Client: The target is Cupin, from Streptacidiphilus: MHELPLVAATQLQQARSSSHGRASRLLLHMNMLRTSLIALTKGSVLDEHEAPHAGTLQVLEGKIRLSAESGATLELAAGELAEVPQERHDLLAISDAVVLLTTVTGVSGPEF

The starting nanobody, numbered sequentially along its chain, is: QVQLVETGGGLVQAGGSLRLSCAASGNTSNIIVTGWYRQAPGKQRELVAAILRFGSTFYADSVQGRFTISRDNAKNAVYLQMNSLTPEDTAVYFCNALVKTGPDPLDDEDYWGQGTQVTVSS

Modelled complex:
Amino acid sequence: MHELPLVAATQLQQARSSSHGRASRLLLHMNMLRTSLIALTKGSVLDEHEAPHAGTLQVLEGKIRLSAESGATLELAAGELAEVPQERHDLLAISDAVVLLTTVTGVSGPEF
Amino acid sequence: QVQLVETGGGLVQAGGSLRLSCAASGNTSNIIVTGWYRQAPGKQRELVAAILRFGSTFYADSVQGRFTISRDNAKNAVYLQMNSLTPEDTAVYFCNALVKTGPDPLDDEDYWGQGTQVTVSS
Repeated sequence: MHELPLVAATQLQQARSSSHGRASRLLLHMNMLRTSLIALTKGSVLDEHEAPHAGTLQVLEGKIRLSAESGATLELAAGELAEVPQERHDLLAISDAVVLLTTVTGVSGPEF
Repeated sequence: QVQLVETGGGLVQAGGSLRLSCAASGNTSNIIVTGWYRQAPGKQRELVAAILRFGSTFYADSVQGRFTISRDNAKNAVYLQMNSLTPEDTAVYFCNALVKTGPDPLDDEDYWGQGTQVTVSS
């Protein structure tokens, strides 16, 4: 069990002292399902060269912008949830932000 | 590896304009964001503006509406148009590129230019 407000505050502190303004912590790893909390300082970026099989992005704090290779954009603020784009995309922190990223990887999995 | 070369700095009167250029060479296909940082004497380096791989832009509050970042992919160049300059914009401006080094979202590496001086006289 993880207390998300405490984890968020801790990771924001780590992000502020990192060279790229980002810090992450893997919270749940359940076979192919992973949930990470990612903290970003204002102006920090993440890049996804390849979309995961499936994923969700929830904003816990602040505001972010998703931009896709197609030119589509989407801004999310605290309390909002969206699918991770199924195309190449990046994420920009418009303010200091904390997001919860849940992804499914390795669709062929160990048991089917 | 990526090399960055800045040009366009100099001395300008308050209210004036300058255009900085950052030319990238080397293994540029994995650059995920290019940006401009500045450092004034006695201050910490700060992010001024950035342009992401897919075209999103970011501006620090202090330059919003006055500065414009743009990119010419054919020339592998990023530009910073700086308008309505004030003495508080005086700093060394550095070009920075963040380059993807692996599959994870945090797998990346910085490259920096040499810096170019911008001086705004009152």

Consultant: Every gain, loss or lack of change I describe is a computational estimate rather than a measurement, as is every structure.

Client: Predict the direction in which F58N shifts the nanobody's affinity for the target.

Consultant: Downward; predicted affinity drops. In CDR2, F58 lies against the target's K42, G43 and L92. The smaller, polar asparagine keeps only L92, and the binder's framework residue L47 also loses its contact with target G43. This patch seems to need a broad nonpolar face, so F58 stays.

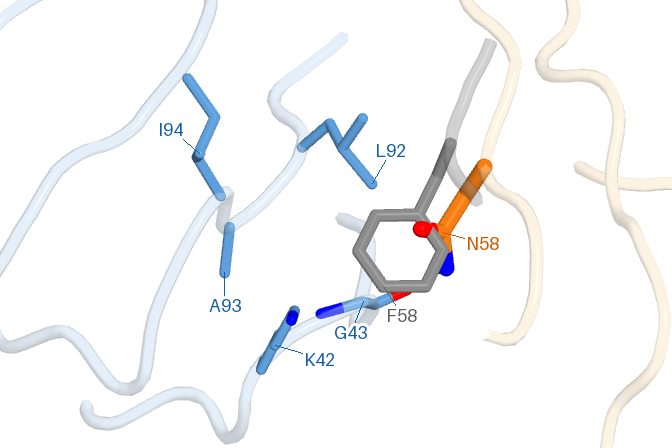
F58N, with the old side chain gray, the new one orange, and target K42, G43, L92, A93 and I94 blue. Dashes in these pictures mark polar contacts in a single prediction; the text follows the consensus of the predictions, so the two can differ.

Client: Tell me whether the design with L98H and L106Y gains or loses affinity.

Consultant: It is predicted to lose affinity. Both positions are in CDR3. L98 grazes target H20, R22 and V45, while histidine grazes only H20 and R22. Tyrosine at 106 keeps leucine's contacts with target R22 and L46 and adds a hydrogen bond to S24. Burying polar groups may cost more than that bond returns, but neither substitution can be blamed separately. Both are dropped.

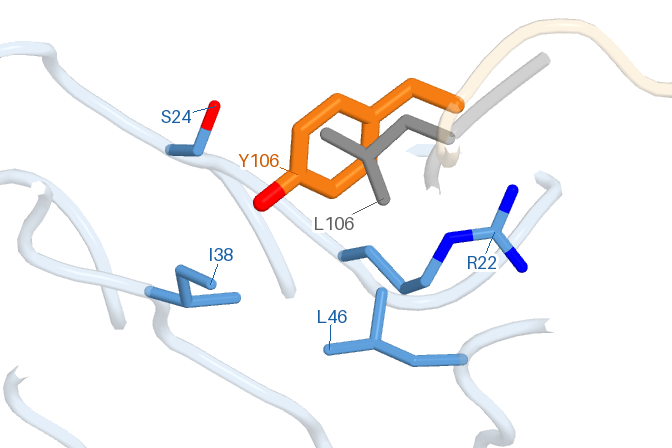
L106Y beside target R22, S24, I38 and L46.

Client: Is the I32G design a stronger or weaker binder than the parent sequence, meaning the best design so far?

Consultant: Neither; it is modelled as about on par. I32 in CDR1 rests against target D47, which glycine hardly reaches. Meanwhile, binder F54 picks up target D90, and binder P105 picks up target L46. These adjustments may offset the missing side chain. The parent sequence stays as it is.

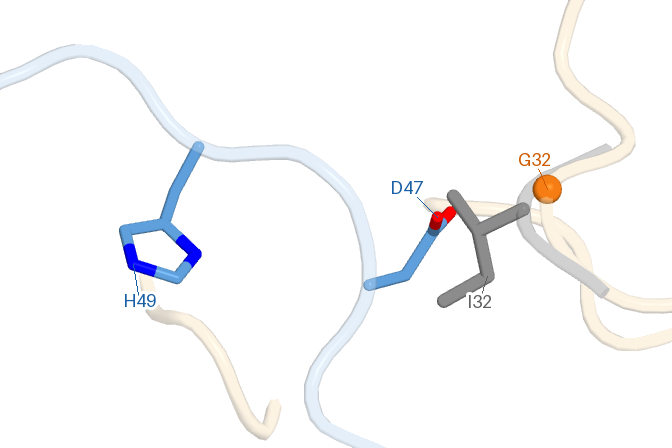
I32G beside target D47 and H49.

Client: Would the design with S56T and D110E bind more weakly than the parent sequence, or more strongly?

Consultant: More weakly, by the prediction. In CDR2, S56 hydrogen-bonds to target R65, whereas threonine bonds to S67 and touches L92. In CDR3, the longer glutamate at 110 stays against target H20 but loses aspartate's hydrogen bond to it. Either disturbed bond could account for the drop, and neither substitution is kept.

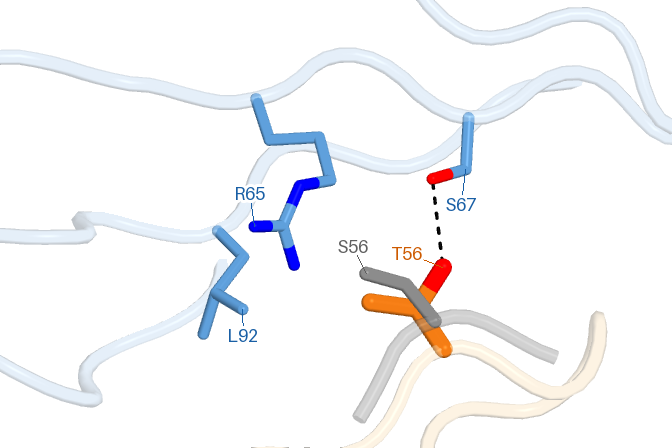
S56T beside target R65, S67 and L92.

Client: Which way does L98K shift affinity?

Consultant: Upward; affinity is expected to rise. Leucine only skims target H20, R22 and V45, and lysine makes no lasting target contact here, so the contacts do not explain the gain. A flexible, charged side chain may simply suit this part of CDR3 better. L98K joins the parent sequence.

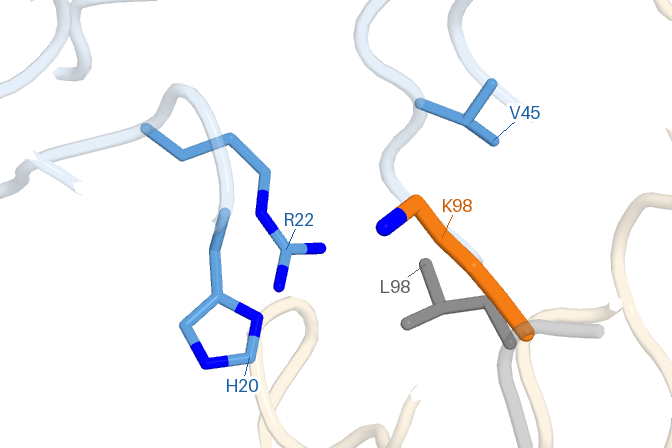
L98K with target H20, R22 and V45.

Client: Does the L52I design gain or lose affinity?

Consultant: It loses a great deal of predicted affinity. This CDR2 leucine sits against V45, D90 and L92 on the target's strands. Isoleucine meets the same residues, so contacts alone give no explanation. It does branch closer to the backbone, and I infer that the site is sensitive to shape even when size and hydrophobicity are preserved. L52 stays.

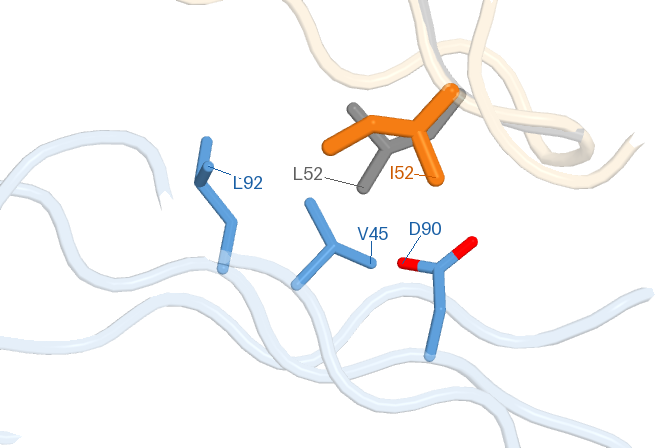
L52I beside target V45, D90 and L92.

Client: Is the L52N design stronger or weaker than the parent sequence?

Consultant: Far weaker, as computed. No reliable bound arrangement emerges, so I cannot say what replaces leucine's contacts with target V45, D90 and L92. Asparagine roughly resembles leucine in outline, but its polar amide is probably a poor partner for the target's valine and leucine. The substitution is discarded.

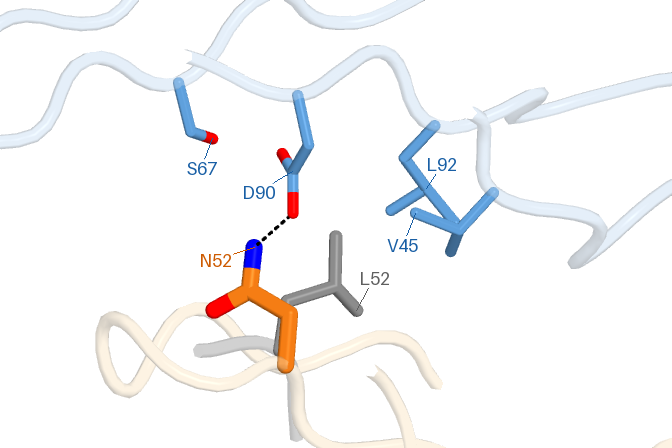
L52N with target V45, S67, D90 and L92.

Client: Would S29F together with I32S weaken or strengthen binding?

Consultant: The pair is predicted to weaken it. Both lie in CDR1. Position 29 has no stable contact with the target as either serine or phenylalanine. Serine at 32 still touches target D47, as isoleucine does, and binder F54 gains target S67. These contacts reveal neither the cause nor the substitution responsible, and the parent sequence is unchanged.

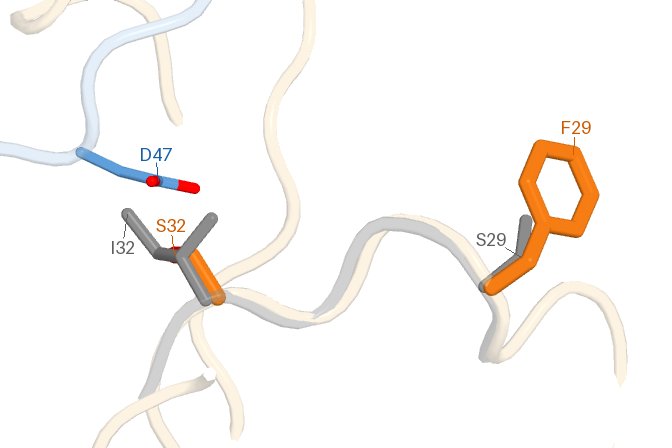
I32S and S29F with target D47.

Client: Predict the direction in which L106I moves affinity.

Consultant: Downward; computed affinity falls. Leucine's side chain lies against target R22 and L46, and isoleucine gives up both. CDR3 instead forms backbone hydrogen bonds, linking binder I106 and D108 to target H20, and binder P105 to target R22. The loop appears to settle differently, with bonds that do not make up for the lost side-chain packing. L106I is set aside.

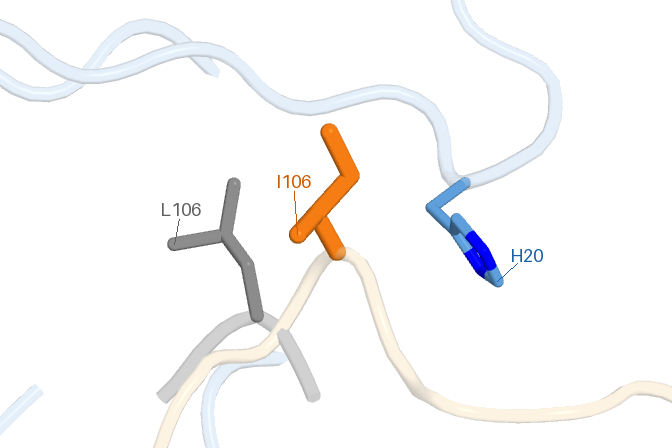
L106I near target H20, with the old binder laid onto the new pose.

Client: Tell me whether the L106F design gains or loses affinity.

Consultant: It gains predicted affinity. Phenylalanine retains target R22 and L46 and extends to A23, S24 and I38. Its flat ring probably covers this largely nonpolar strand surface more fully than leucine does. The earlier tyrosine is also aromatic, but it carries a hydroxyl and comes paired with L98H, so it is no clean test of a ring. The parent sequence now holds L98K and L106F.

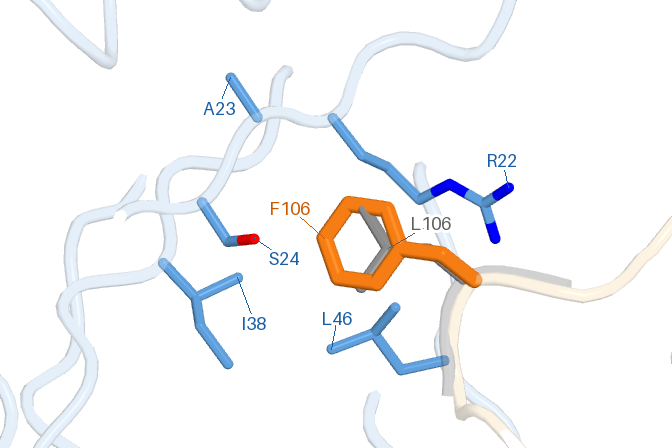
L106F beside target R22, A23, S24, I38 and L46.

Client: Is the F54Y design a stronger or weaker binder than this parent sequence?

Consultant: Neither; the prediction puts them about level. In CDR2, F54 lies against target A68, E69, R88 and H89. Tyrosine keeps these and adds D90, while binder R53 no longer sits close to the like-charged target R88. The shared ring seems to do the work, with little net effect from the hydroxyl. This design does not replace the parent sequence.

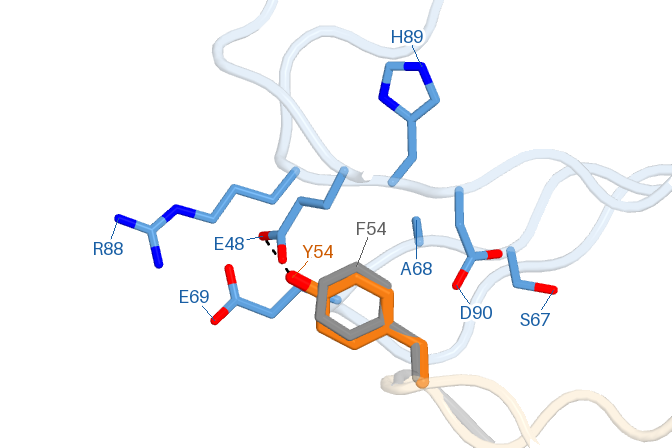
F54Y among target E48, S67, A68, E69, R88, H89 and D90.

Client: Would F54Y combined with D110K bind more weakly or more strongly?

Consultant: Probably neither; modelled affinity is roughly equal. Tyrosine keeps phenylalanine's partners. Where D110 only brushes target H20, lysine leans on it and hydrogen-bonds to the backbone of target S19. Binder K98 gains a bond to the backbone of target V45 but approaches the positive R22, while binder R53 is again clear of target R88. Gains and costs may cancel, and the pair is not adopted.

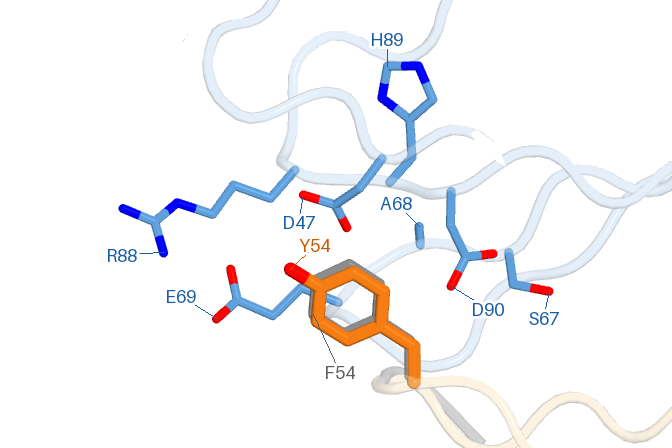
F54Y among target D47, S67, A68, E69, R88, H89 and D90.

Client: In which direction does F54P shift affinity?

Consultant: Sharply downward, in the prediction. Proline gives up the ring's broad contact and only skims target A68 and D90. Neighbouring binder R53 trades its salt bridge with target D47 for one with E69 and meets R88. Binder F106 loses target I38, though binder F58 gains target I94. Besides removing surface, proline restricts the backbone and may distort CDR2. It is not kept.

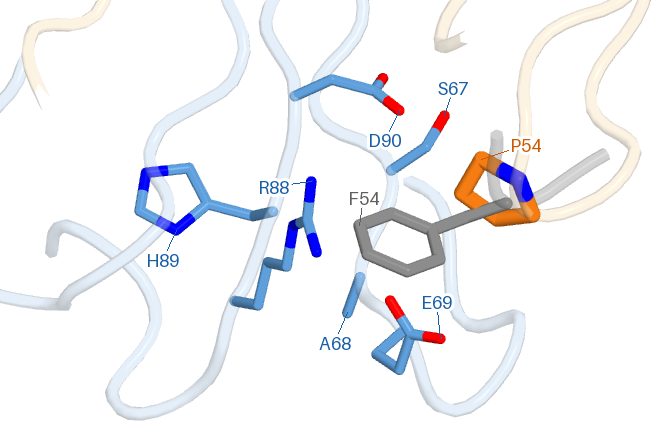
F54P with target S67, A68, E69, R88, H89 and D90.

Client: Does the design with I32S alone gain or lose affinity?

Consultant: It is expected to lose affinity. Serine keeps isoleucine's contact with target D47 and even adds a hydrogen bond. Since glycine is tolerated in the starting sequence, lost bulk is unlikely to be the whole reason. Perhaps the new bond fails to repay the cost of stripping water from the hydroxyl and carboxylate. I32 stays.

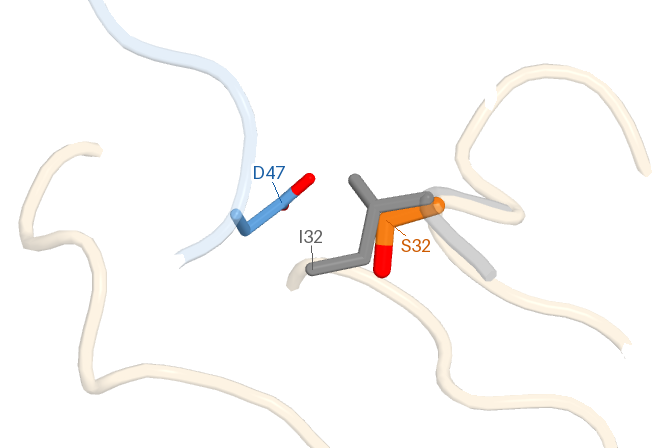
I32S beside target D47.

Client: Is the design with S56T alone stronger or weaker than the parent sequence?

Consultant: Weaker, as modelled. This time threonine preserves serine's hydrogen bond to target R65 and also touches S67, so no broken bond explains the loss. Its extra methyl group may fit awkwardly in this stretch of CDR2, which would agree with the earlier design pairing it with D110E. Serine is retained.

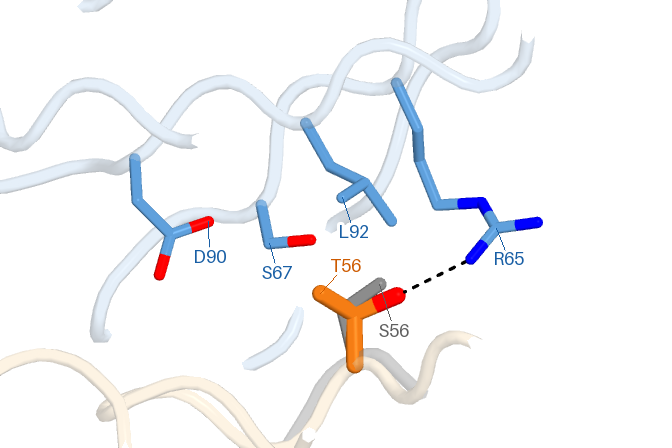
S56T beside target R65, S67, D90 and L92.

Client: Would the D108G design bind more weakly than the parent sequence, or more strongly?

Consultant: Much more weakly, by the prediction. D108 in CDR3 forms a salt bridge with target R22, whereas glycine merely grazes H20. Binder R53 and K100 gain contacts with target H49, apparently without compensating. The aspartate probably both pairs with the arginine's charge and steadies it against binder F106, and glycine may also loosen the loop. D108 stays.

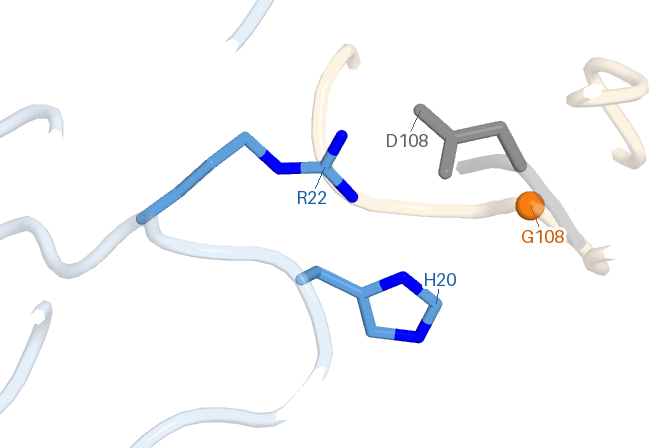
D108G with target H20 and R22.

Client: Predict the direction in which V33A plus F54Y shifts affinity.

Consultant: Upward; predicted affinity rises. V33 in CDR1 touches target V45. Alanine lets go, and binder K98 now lies against V45 instead. Y54 keeps the ring's contacts and adds target S67 and D90. Because F54Y alone is neutral in the same parent sequence, the gain points to V33A, by itself or in concert with tyrosine. The smaller side chain may make room for lysine's hydrocarbon stem. Both substitutions are carried forward.

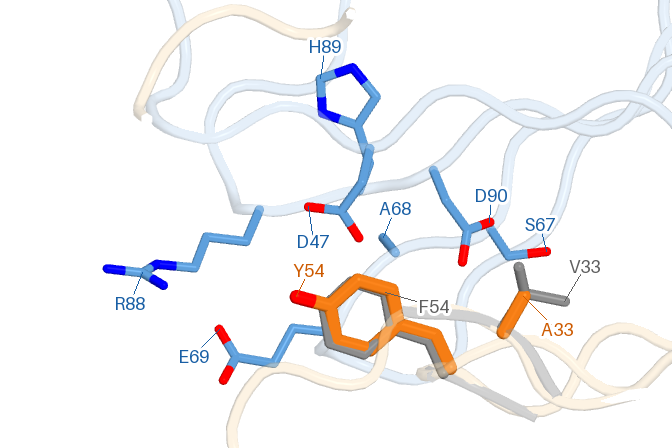
F54Y and V33A with target D47, S67, A68, E69, R88, H89 and D90.

Client: Tell me whether this new parent sequence gains or loses affinity with D108G.

Consultant: It loses heavily in computed affinity. The salt bridge to target R22 disappears, leaving glycine in only faint contact with H20 and R22. Binder K100 reaches target H49, and binder D110 hydrogen-bonds to target H20. A large loss in both backgrounds suggests that such incidental contacts cannot replace the charge pair, so D108 remains.

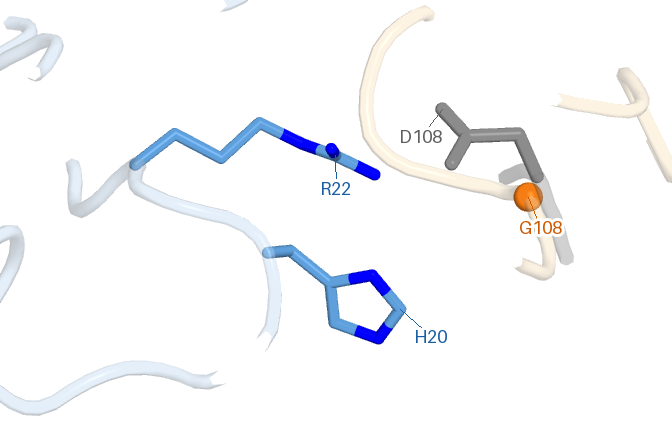
D108G beside target H20 and R22.

Client: Which design is best overall?

Consultant: The one carrying V33A, F54Y, L98K and L106F. It is predicted to bind far better than the start, and its interface is modelled with confidence. Its sequence is: QVQLVETGGGLVQAGGSLRLSCAASGNTSNIIATGWYRQAPGKQRELVAAILRYGSTFYADSVQGRFTISRDNAKNAVYLQMNSLTPEDTAVYFCNAKVKTGPDPFDDEDYWGQGTQVTVSS

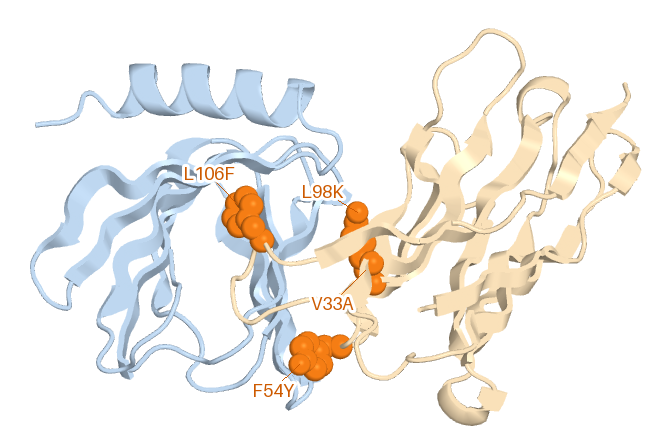
The whole final complex, with the target pale blue, the binder pale orange and the side chains that differ from the start as orange spheres.

Client: What does this target want from a binder?

Consultant: The predictions favor well-fitted nonpolar and aromatic side chains in CDR2 and CDR3, supported by a charge pair. In CDR2, that means leucine at 52 against target V45, phenylalanine or tyrosine at 54 against target A68, E69, R88 and H89, and phenylalanine at 58 over target K42, G43 and L92. A small serine at 56 bonds to target R65. In CDR3, they favor phenylalanine at 106 across target R22, A23, S24, I38 and L46, with aspartate at 108 pairing with R22.

Lysine at 98 is also favored, and sits well with a small alanine at 33. Salt bridges from binder R53 to target D47 and from binder D61 to target K42 are present in the best design, though no substitution tests them directly.

The predictions argue against branching near the backbone at 52, 56 and 106, asparagine at 52 or 58, serine at 32, proline at 54 and glycine at 108. They also suggest that an extra hydrogen bond is a poor trade for snug packing or for the salt bridge to target R22.